# Mutants of a 67-residue minibinder against a nicotinamide-nucleotide amidohydrolase family protein

The target was a bacterial protein of the nicotinamide-nucleotide amidohydrolase family, possibly one domain of a longer chain.

Target sequence: MGGAAGNGVDAPLMSKSANNIKIEDMLGPICKRMGWYIAVAESCTGGMVGGRITSVPGSSEYFSGGVIAYSNRLKTSLLGVPSELIDEEGAVSESVARAMAIGVIRATGSQVGLSTTGVAGPGSSDKKPPGTVYIAVKTPKVLDVKALSLSGSRREIRELTVSGALYFLVRVLEKADL

Starting binder sequence: MDYLDLFDDDERAAALKRLASLSPDDFSGDSQIVYAPVRDSDTGEEYVIFLIVSRETMEIEDAEVMR

Computed backbone of the complex, before any changes:
């Protein structure tokens, strides 16, 4: 479905400002083709990822909901993240992000799990500086984790985490849709 | 694809600055998501580019402008 040169000035796809499609708008078509529902496991983002997904009309057709596991206790009790893993790796870690994504799929009966865990600041947490974030995506085909290194105020870090998480999610889904 | 050729001048400068700040020793896997803040020199609009950068080549594998 690619267009040729858009409206004269833009290069292809990546910078298509005339057809500004928000990243969250891309989830529905892919998930509907795959028959997949998304659930989110949010820590540092506090529900903002789910908020962004639900801002798209019709998102209930592919979005299940999720868990705001803001405390370590809830990561264990609601998402099944082993408490020993949190003790050993810290809540802000690749391993915990992975476990959260797996756990939210189990908790919701969804096919896709997206997790966010990180340090929004202004202080450090789990011996990591503000802006340290891990994002995991689990689908029936893959489990992948990416780190983000962000800077800015607490608000900016949380907002960039949401955008980065949705970007990563779309890219994983697009790859699965091949 | 060379994503730098697809960026406008402001975007290219921001992306190059971000790339110069990266070290493969700081990567936690085969690639990493980073962002580059951009200010449109014509309008003053501030936005970001998200990049996926390969640890092996330190080049951009994918990019998305978030306005």

Every structure and outcome below was computed; none was measured in an assay.

The region of the target considered here combined several kinds of surface. Its helices offered apolar and aromatic side chains (Ile23, Leu160, Tyr167, Phe168) beside charged ones (Lys16, Glu94, Arg171). Its strands contributed Tyr134 and the run from Lys146 to Ser149, and its loops added Lys22, Leu150 and Ser151. The starting binder could not be placed on the target with any confidence. Each mutant was built on the best design so far, which at the outset was the starting binder.

1. The first mutant was E11A + I33F + F50L, and its predicted binding deteriorated relative to the best design so far. Position 11 lay in the binder's second helix, 33 in its first strand and 50 in its second strand. Glu11 gave up a negative charge, Ile33 became a larger aromatic, and Phe50 became a smaller aliphatic residue. No reliable placement was available before or after, so contacts could not explain the result. The starting binder was kept.

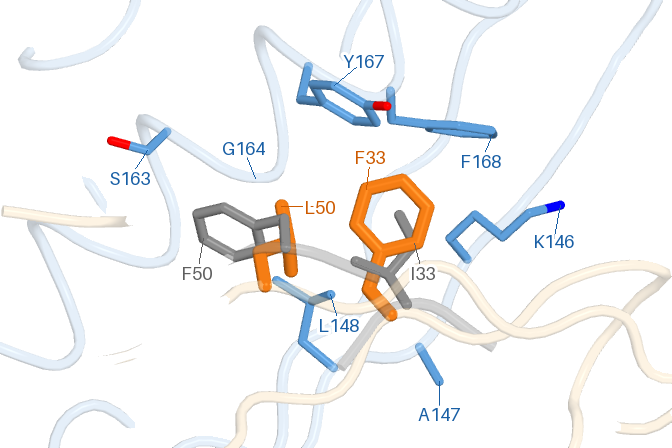
Close-up of I33F and F50L, with the old side chains in gray, the new ones in orange and the target's Lys146, Ala147, Leu148, Ser163, Gly164, Tyr167 and Phe168 in blue. These views use one predicted model apiece and draw its polar contacts as dashes; only those that persist from model to model count as bonds in the text.

2. Next came Y3D + L6K, and this mutant and the best design so far were predicted to bind about the same. Both mutations fell in the binder's first helix, where an aromatic and an aliphatic side chain were exchanged for an acid and a base. That was a large change in polarity, yet neither version had a trustworthy pose, and the contacts gave no reason for the similar outcome. The starting binder remained the reference.

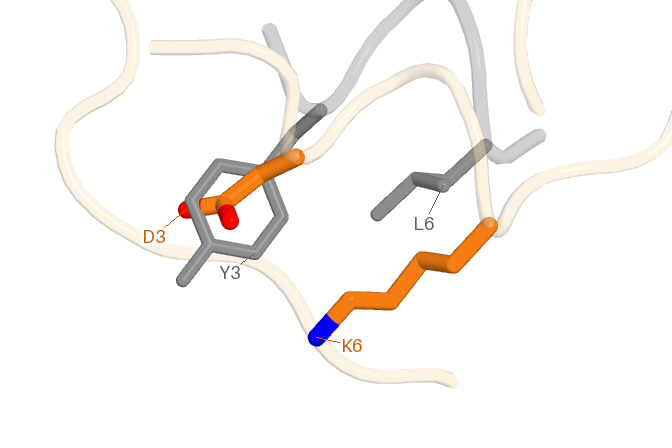
Close-up of Y3D and L6K, with the old binder laid onto the new pose and no target residue close enough to be drawn.

3. With V48K + I52E + A63R in place, the binder was predicted to bind the target more weakly. Positions 48 and 52 lay in the second strand and 63 in the third. All three mutations put a charged side chain where a small or medium apolar one had been. Again no dependable interface was modelled for either design, so the loss could not be traced to particular contacts. None of the three was carried forward.

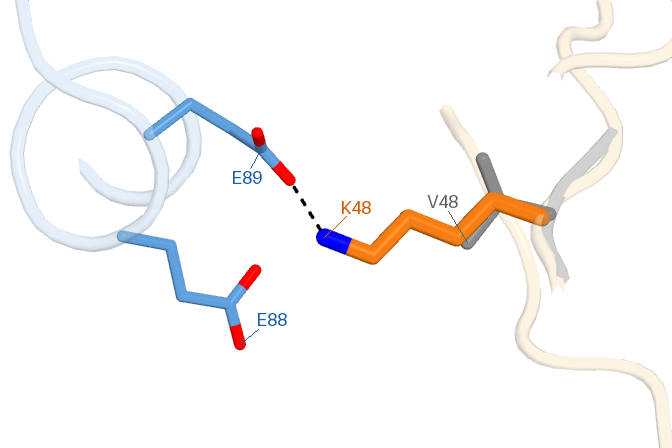
Close-up of V48K, with the old binder laid onto the new pose and the target's Glu88 and Glu89 drawn.

4. Of the best design so far and the L16K + S54N mutant, the better predicted binder was the mutant, by a wide margin. Lys16 replaced an aliphatic residue in the second helix, and Asn54 replaced a smaller polar residue in the second strand. The binder could now be placed on the target with confidence, although neither new side chain held a steady contact there. The gain therefore did not come from any visible new contact of their own, and the trial could not divide it between them. Both mutations were carried forward.

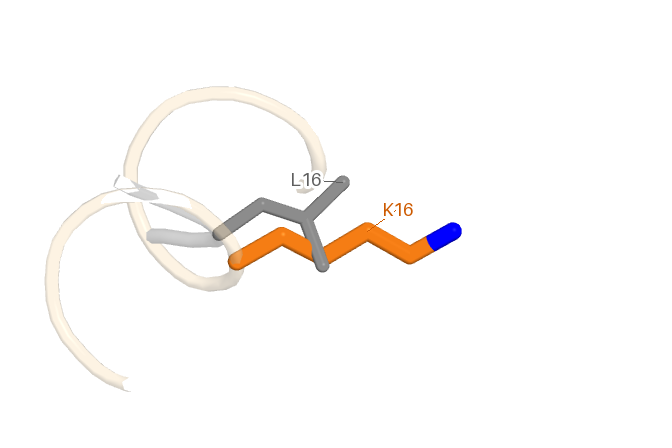
Close-up of L16K, with no target residue close enough to be drawn.

5. Had S21G + I52T + M66I been adopted, the target was predicted to be held far more weakly. In the best design so far, the binder's Ile52 packed against the target's Tyr167, and its Met66, in the third strand, packed against Ile23 and Ser163. Ser21, in the second helix, had no steady contact. The mutant lost its confident pose altogether. Thr52 is more polar than isoleucine, which may have suited the aromatic Tyr167 less well, but the three mutations were not separated. All were dropped.

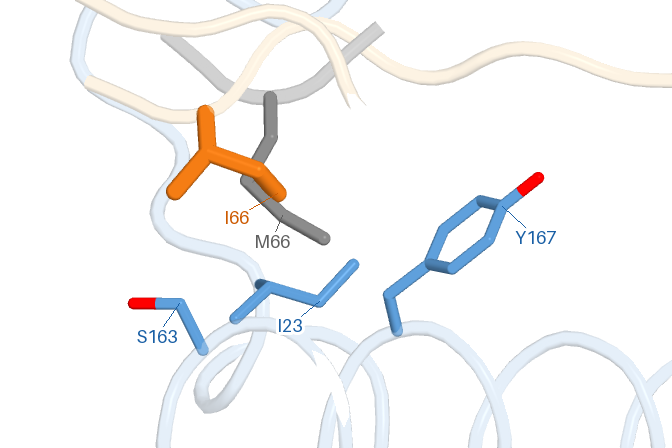
Close-up of M66I, with the target's Ile23, Ser163 and Tyr167 drawn.

6. For M66S + R67F, predicted binding stayed about level with the best design so far. Met66 had packed on the target's Ile23 and Ser163; Ser66 instead hydrogen-bonded to Asn19. At the C-terminal end, Arg67 had made only marginal contact with Lys16, whereas Phe67 packed on Ile21 and Met26. The pose shifted. The binder's Asp40 gained a salt bridge with Lys16, Tyr47 packed on Lys16, and Ile52 packed on Lys146. In exchange, Ser28 lost its hydrogen bond to Glu94, and Tyr35 lost its hydrogen bonds to Ser151, one of them to that residue's backbone. The gains and losses probably offset each other. The earlier design was retained.

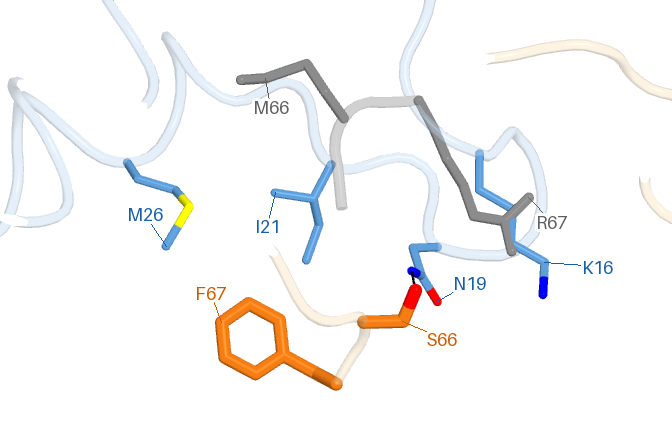
Close-up of M66S and R67F, with the old binder laid onto the new pose and the target's Lys16, Asn19, Ile21 and Met26 drawn.

7. The R18T + D62E mutant was predicted to bind far more weakly than the best design so far. Arg18, in the second helix, had only grazed the target's Ser149. Asp62, in the third strand, did much more: its backbone and side chain both hydrogen-bonded to Tyr167, it packed on Tyr167 and Arg171, and it formed a salt bridge with Arg171. Glu62 kept the negative charge but was longer, and no confident pose survived. The added length may have upset a closely fitted arrangement, though R18T could have contributed. Neither mutation was kept.

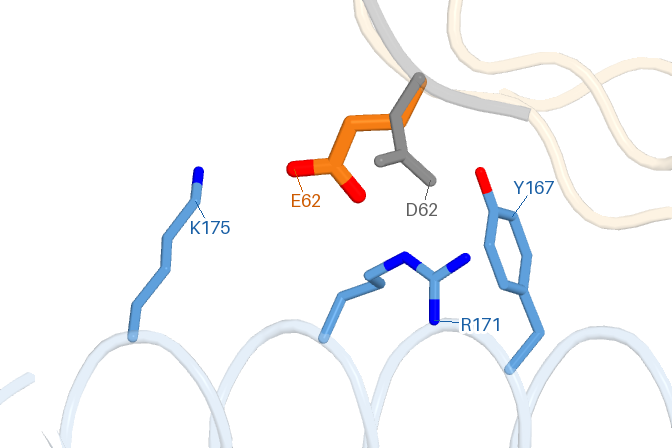
Close-up of D62E, with the mutant laid onto the earlier design's pose and the target's Tyr167, Arg171 and Lys175 drawn.

8. Carrying F50D + D62Q, the binder was predicted to bind the target much more weakly. Phe50 had packed across the target's Leu160, Ser163, Gly164 and Tyr167, while Asp62 held Tyr167 and Arg171 as before. The first mutation placed a negative charge on a largely apolar patch; the second removed one opposite an arginine. Both changes ran against the local chemistry, which probably contributed to the loss of a confident pose, but their shares could not be told apart. The best design so far stood.

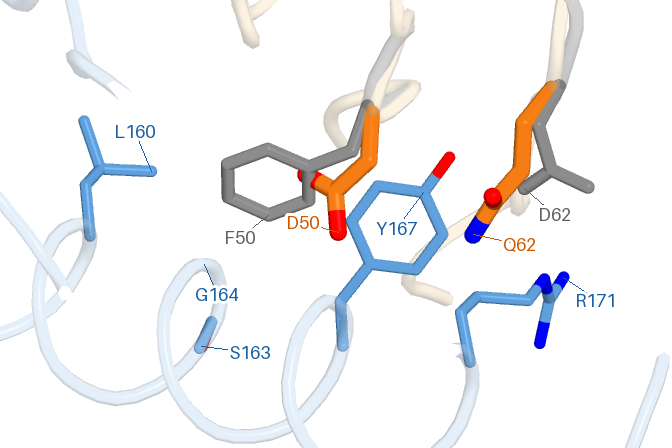
Close-up of F50D and D62Q, with the mutant laid onto the earlier design's pose and the target's Leu160, Ser163, Gly164, Tyr167 and Arg171 drawn.

9. Between the best design so far and I33L + V48Q + A63F, the former was predicted to be much the better binder. Ile33 had packed on the target's Lys146, Leu148, Tyr167 and Phe168, and its backbone paired with the backbones of Ala147 and Ser149. Val48 packed on Leu160, and the backbone of Ala63 hydrogen-bonded to Arg171. None of this was confidently retained. Gln48 probably suited the apolar Leu160 less well than valine, but the mild I33L and the bulky A63F were tested with it, so no single cause was established. All three were discarded.

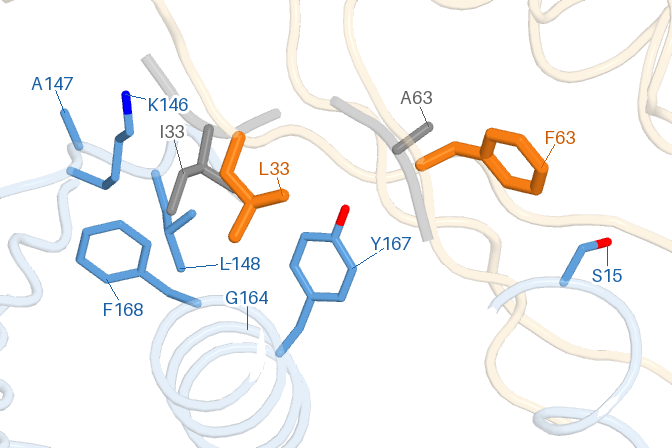
Close-up of I33L and A63F, with the target's Ser15, Lys146, Ala147, Leu148, Gly164, Tyr167 and Phe168 drawn.

10. With D2K + Y35H + V53I adopted, the target was predicted to be held much more tightly. In the first strand, Tyr35 had packed on the target's Leu150 and Leu160 and hydrogen-bonded to both the side chain and the backbone of Ser151. His35 gave up those hydrogen bonds but packed on all three residues. Lys2 and Ile53 made no steady contact, as was true of the residues they replaced. Elsewhere, Gln32 came to pack on Ser149 and the backbone of Arg67 hydrogen-bonded to Lys22, while Ser28 lost its hydrogen bond to Glu94. These modest exchanges did not fully explain so large a gain. All three mutations were carried forward.

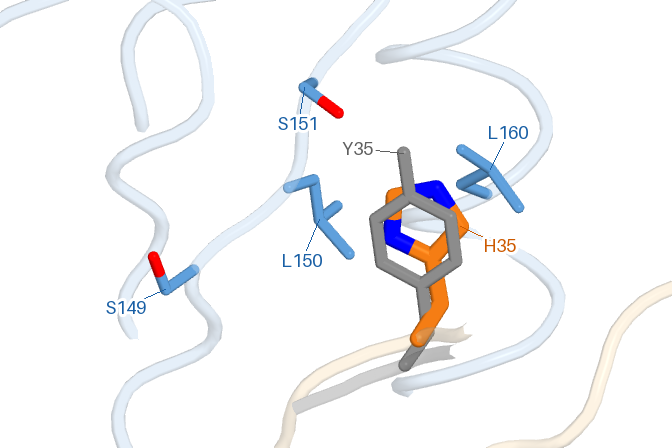
Close-up of Y35H, with the target's Ser149, Leu150, Ser151 and Leu160 drawn.

11. For R18W + S28L + I52L, predicted binding deteriorated sharply relative to the best design so far. Arg18 had been hydrogen-bonding to the backbone of the target's Ser149; Trp18 found no steady contact. Leu28, in a loop, packed on Ala147 where Ser28 had packed on Tyr134, and Leu52 packed on Lys146 where Ile52 had packed on Tyr167. Gln32 also lost its packing on Ser149, Ile33 its packing on Phe168, and Asp62 its backbone hydrogen bond to Tyr167. Losing the charged, polar arginine may have loosened the hold on Ser149, but the three mutations shared the outcome. None was kept.

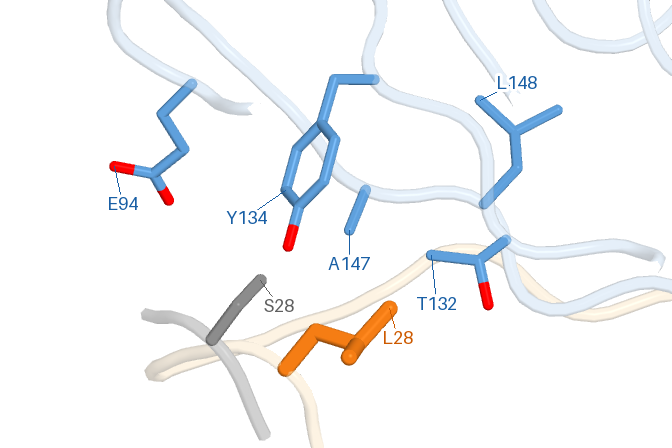
Close-up of S28L, with the target's Glu94, Thr132, Tyr134, Ala147 and Leu148 drawn.

12. The G29S + I33M + D62A mutant was predicted to bind much more weakly than the best design so far. Gly29, in a loop, had made only slight contact with Glu94. Ile33 was still packed among Lys146, Leu148, Tyr167 and Phe168, and Asp62 still bridged to Arg171 and hydrogen-bonded to Tyr167. Ala62 could offer neither the charge nor a side-chain hydrogen bond, a likely part of the reason that no confident pose remained. I33M and G29S could not be excluded as contributors. The best design so far was unchanged.

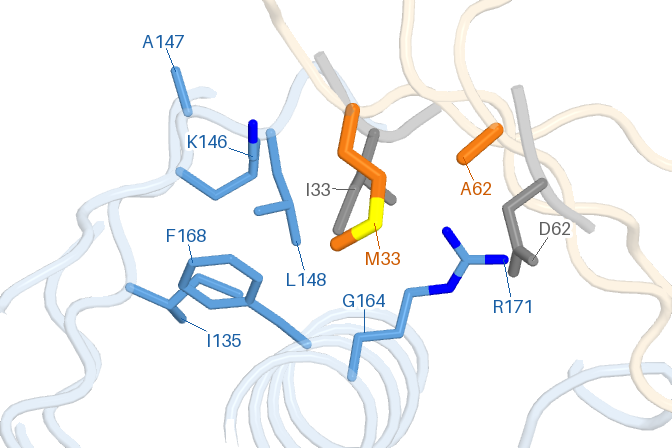
Close-up of I33M and D62A, with the target's Ile135, Lys146, Ala147, Leu148, Gly164, Phe168 and Arg171 drawn.

13. Bearing D62S + E64R, the binder was predicted to bind the target far more weakly. Ser62 kept the hydrogen bonds to Tyr167, added one to Arg171 and still packed on Arg171, but the salt bridge was gone. Glu64, also in the third strand, had made a second salt bridge with Arg171 while packing on Ile23 and Tyr167. Arg64 kept that packing and hydrogen-bonded to the backbone of Ile21. The pose shifted: Tyr3, Phe7 and Val65 now packed on Leu13, while Ala63 lost its backbone hydrogen bond to Arg171, Met66 its packing on Ser163, and Arg67 its backbone hydrogen bond to Lys22. Removing two acids that faced an arginine, and adding a positive charge, probably hurt. Both mutations were rejected.

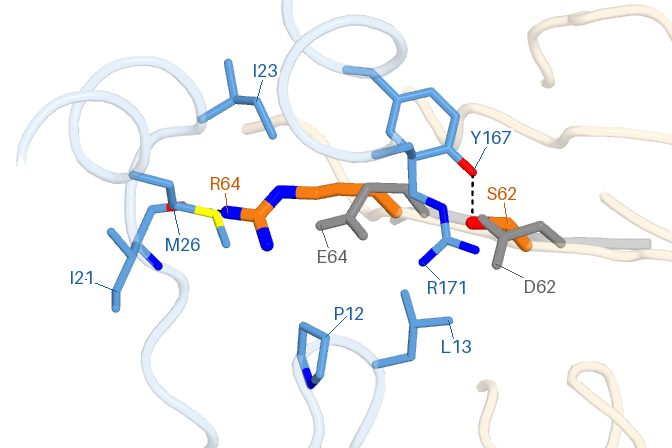
Close-up of D62S and E64R, with the target's Pro12, Leu13, Ile21, Ile23, Met26, Tyr167 and Arg171 drawn.

14. Of the best design so far and K16L + N54S + M66K, the better predicted binder was clearly the former. The first two mutations restored the starting residues, and neither position touched the target steadily in either version. Met66 had packed on Ile23, Ser163 and Tyr167, but Lys66 made no steady contact. As the pose shifted, Ile52 packed on Lys146, and Arg67 packed on Met26 but came close to the like-charged Arg171. Arg18 lost its hydrogen bond to the backbone of Ser149, Gln32 its packing there, and Ile33 its backbone pairing with that residue. A charged lysine probably suited the mainly apolar pocket of Met66 poorly, though the reversions may also have mattered. Lys16, Asn54 and Met66 stayed.

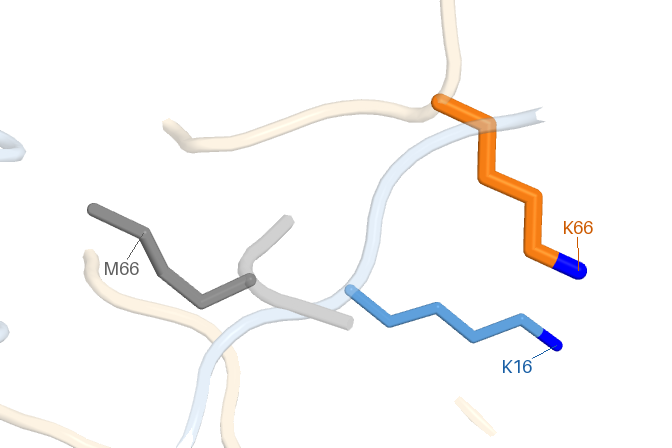
Close-up of M66K, with the old binder laid onto the new pose and the target's Lys16 drawn.

15. Had H35Y + D42E + M66I been adopted, the target was predicted to be held far more weakly. Tyr35 regained its hydrogen bonds to the side chain and backbone of Ser151 and packed on Leu150 and Leu160. Glu42, in a loop, made no steady contact, like Asp42 before it. Ile66 packed only on Ile23, losing Ser163 and Tyr167. Ser31 gained packing on Lys146, Phe50 on Leu148 and Glu64 on Arg171, but Glu64 lost Ile23, and Arg18 and Gln32 lost their contacts with Ser149. The smaller reach of Ile66 may have contributed; the restored hydrogen bonds evidently did not compensate. The mutant was set aside.

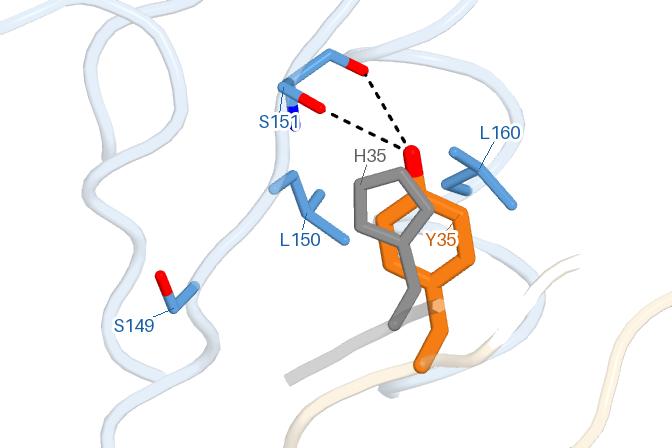
Close-up of H35Y, with the target's Ser149, Leu150, Ser151 and Leu160 drawn.

The overall best design was therefore the one reached with D2K + Y35H + V53I on top of L16K + S54N. It was predicted to bind far better than the starting binder, through a confidently modelled interface.

Final binder sequence: MKYLDLFDDDERAAAKKRLASLSPDDFSGDSQIVHAPVRDSDTGEEYVIFLIINRETMEIEDAEVMR

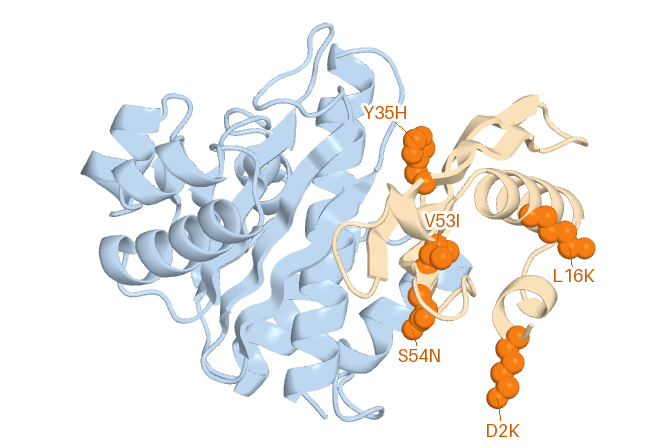
The whole final complex, with the target in pale blue, the binder in pale orange and the side chains that differ from the start shown as orange spheres.

What this target wants from a binder, as far as the predictions go, is an apolar strand surface edged by well-placed charge. They favor Ile33 against Lys146, Leu148, Tyr167 and Phe168, and Phe50 against Leu160 and Tyr167, with Val48 and Ile52 adding apolar contacts. They favor an acid at 62 and at 64 to face the target's Arg171. At 62, Glu, Gln, Ala and Ser all accompanied large predicted losses, so charge alone did not appear to be enough. Met66 suited the surface around Ile23, Ser163 and Tyr167; Ile and Lys there accompanied losses, while Ser, paired with R67F, came out about even. Arg18 was favored for its reach to the backbone of Ser149, and His35 for packing beside Leu150, Ser151 and Leu160. Lys16 and Asn54 were favored without any steady contact to explain why. The predictions advise against putting charged or polar groups on the apolar strand positions and against removing the acids opposite Arg171. Since every mutant combined several mutations, these remain preferences for whole combinations, not proven effects of single residues.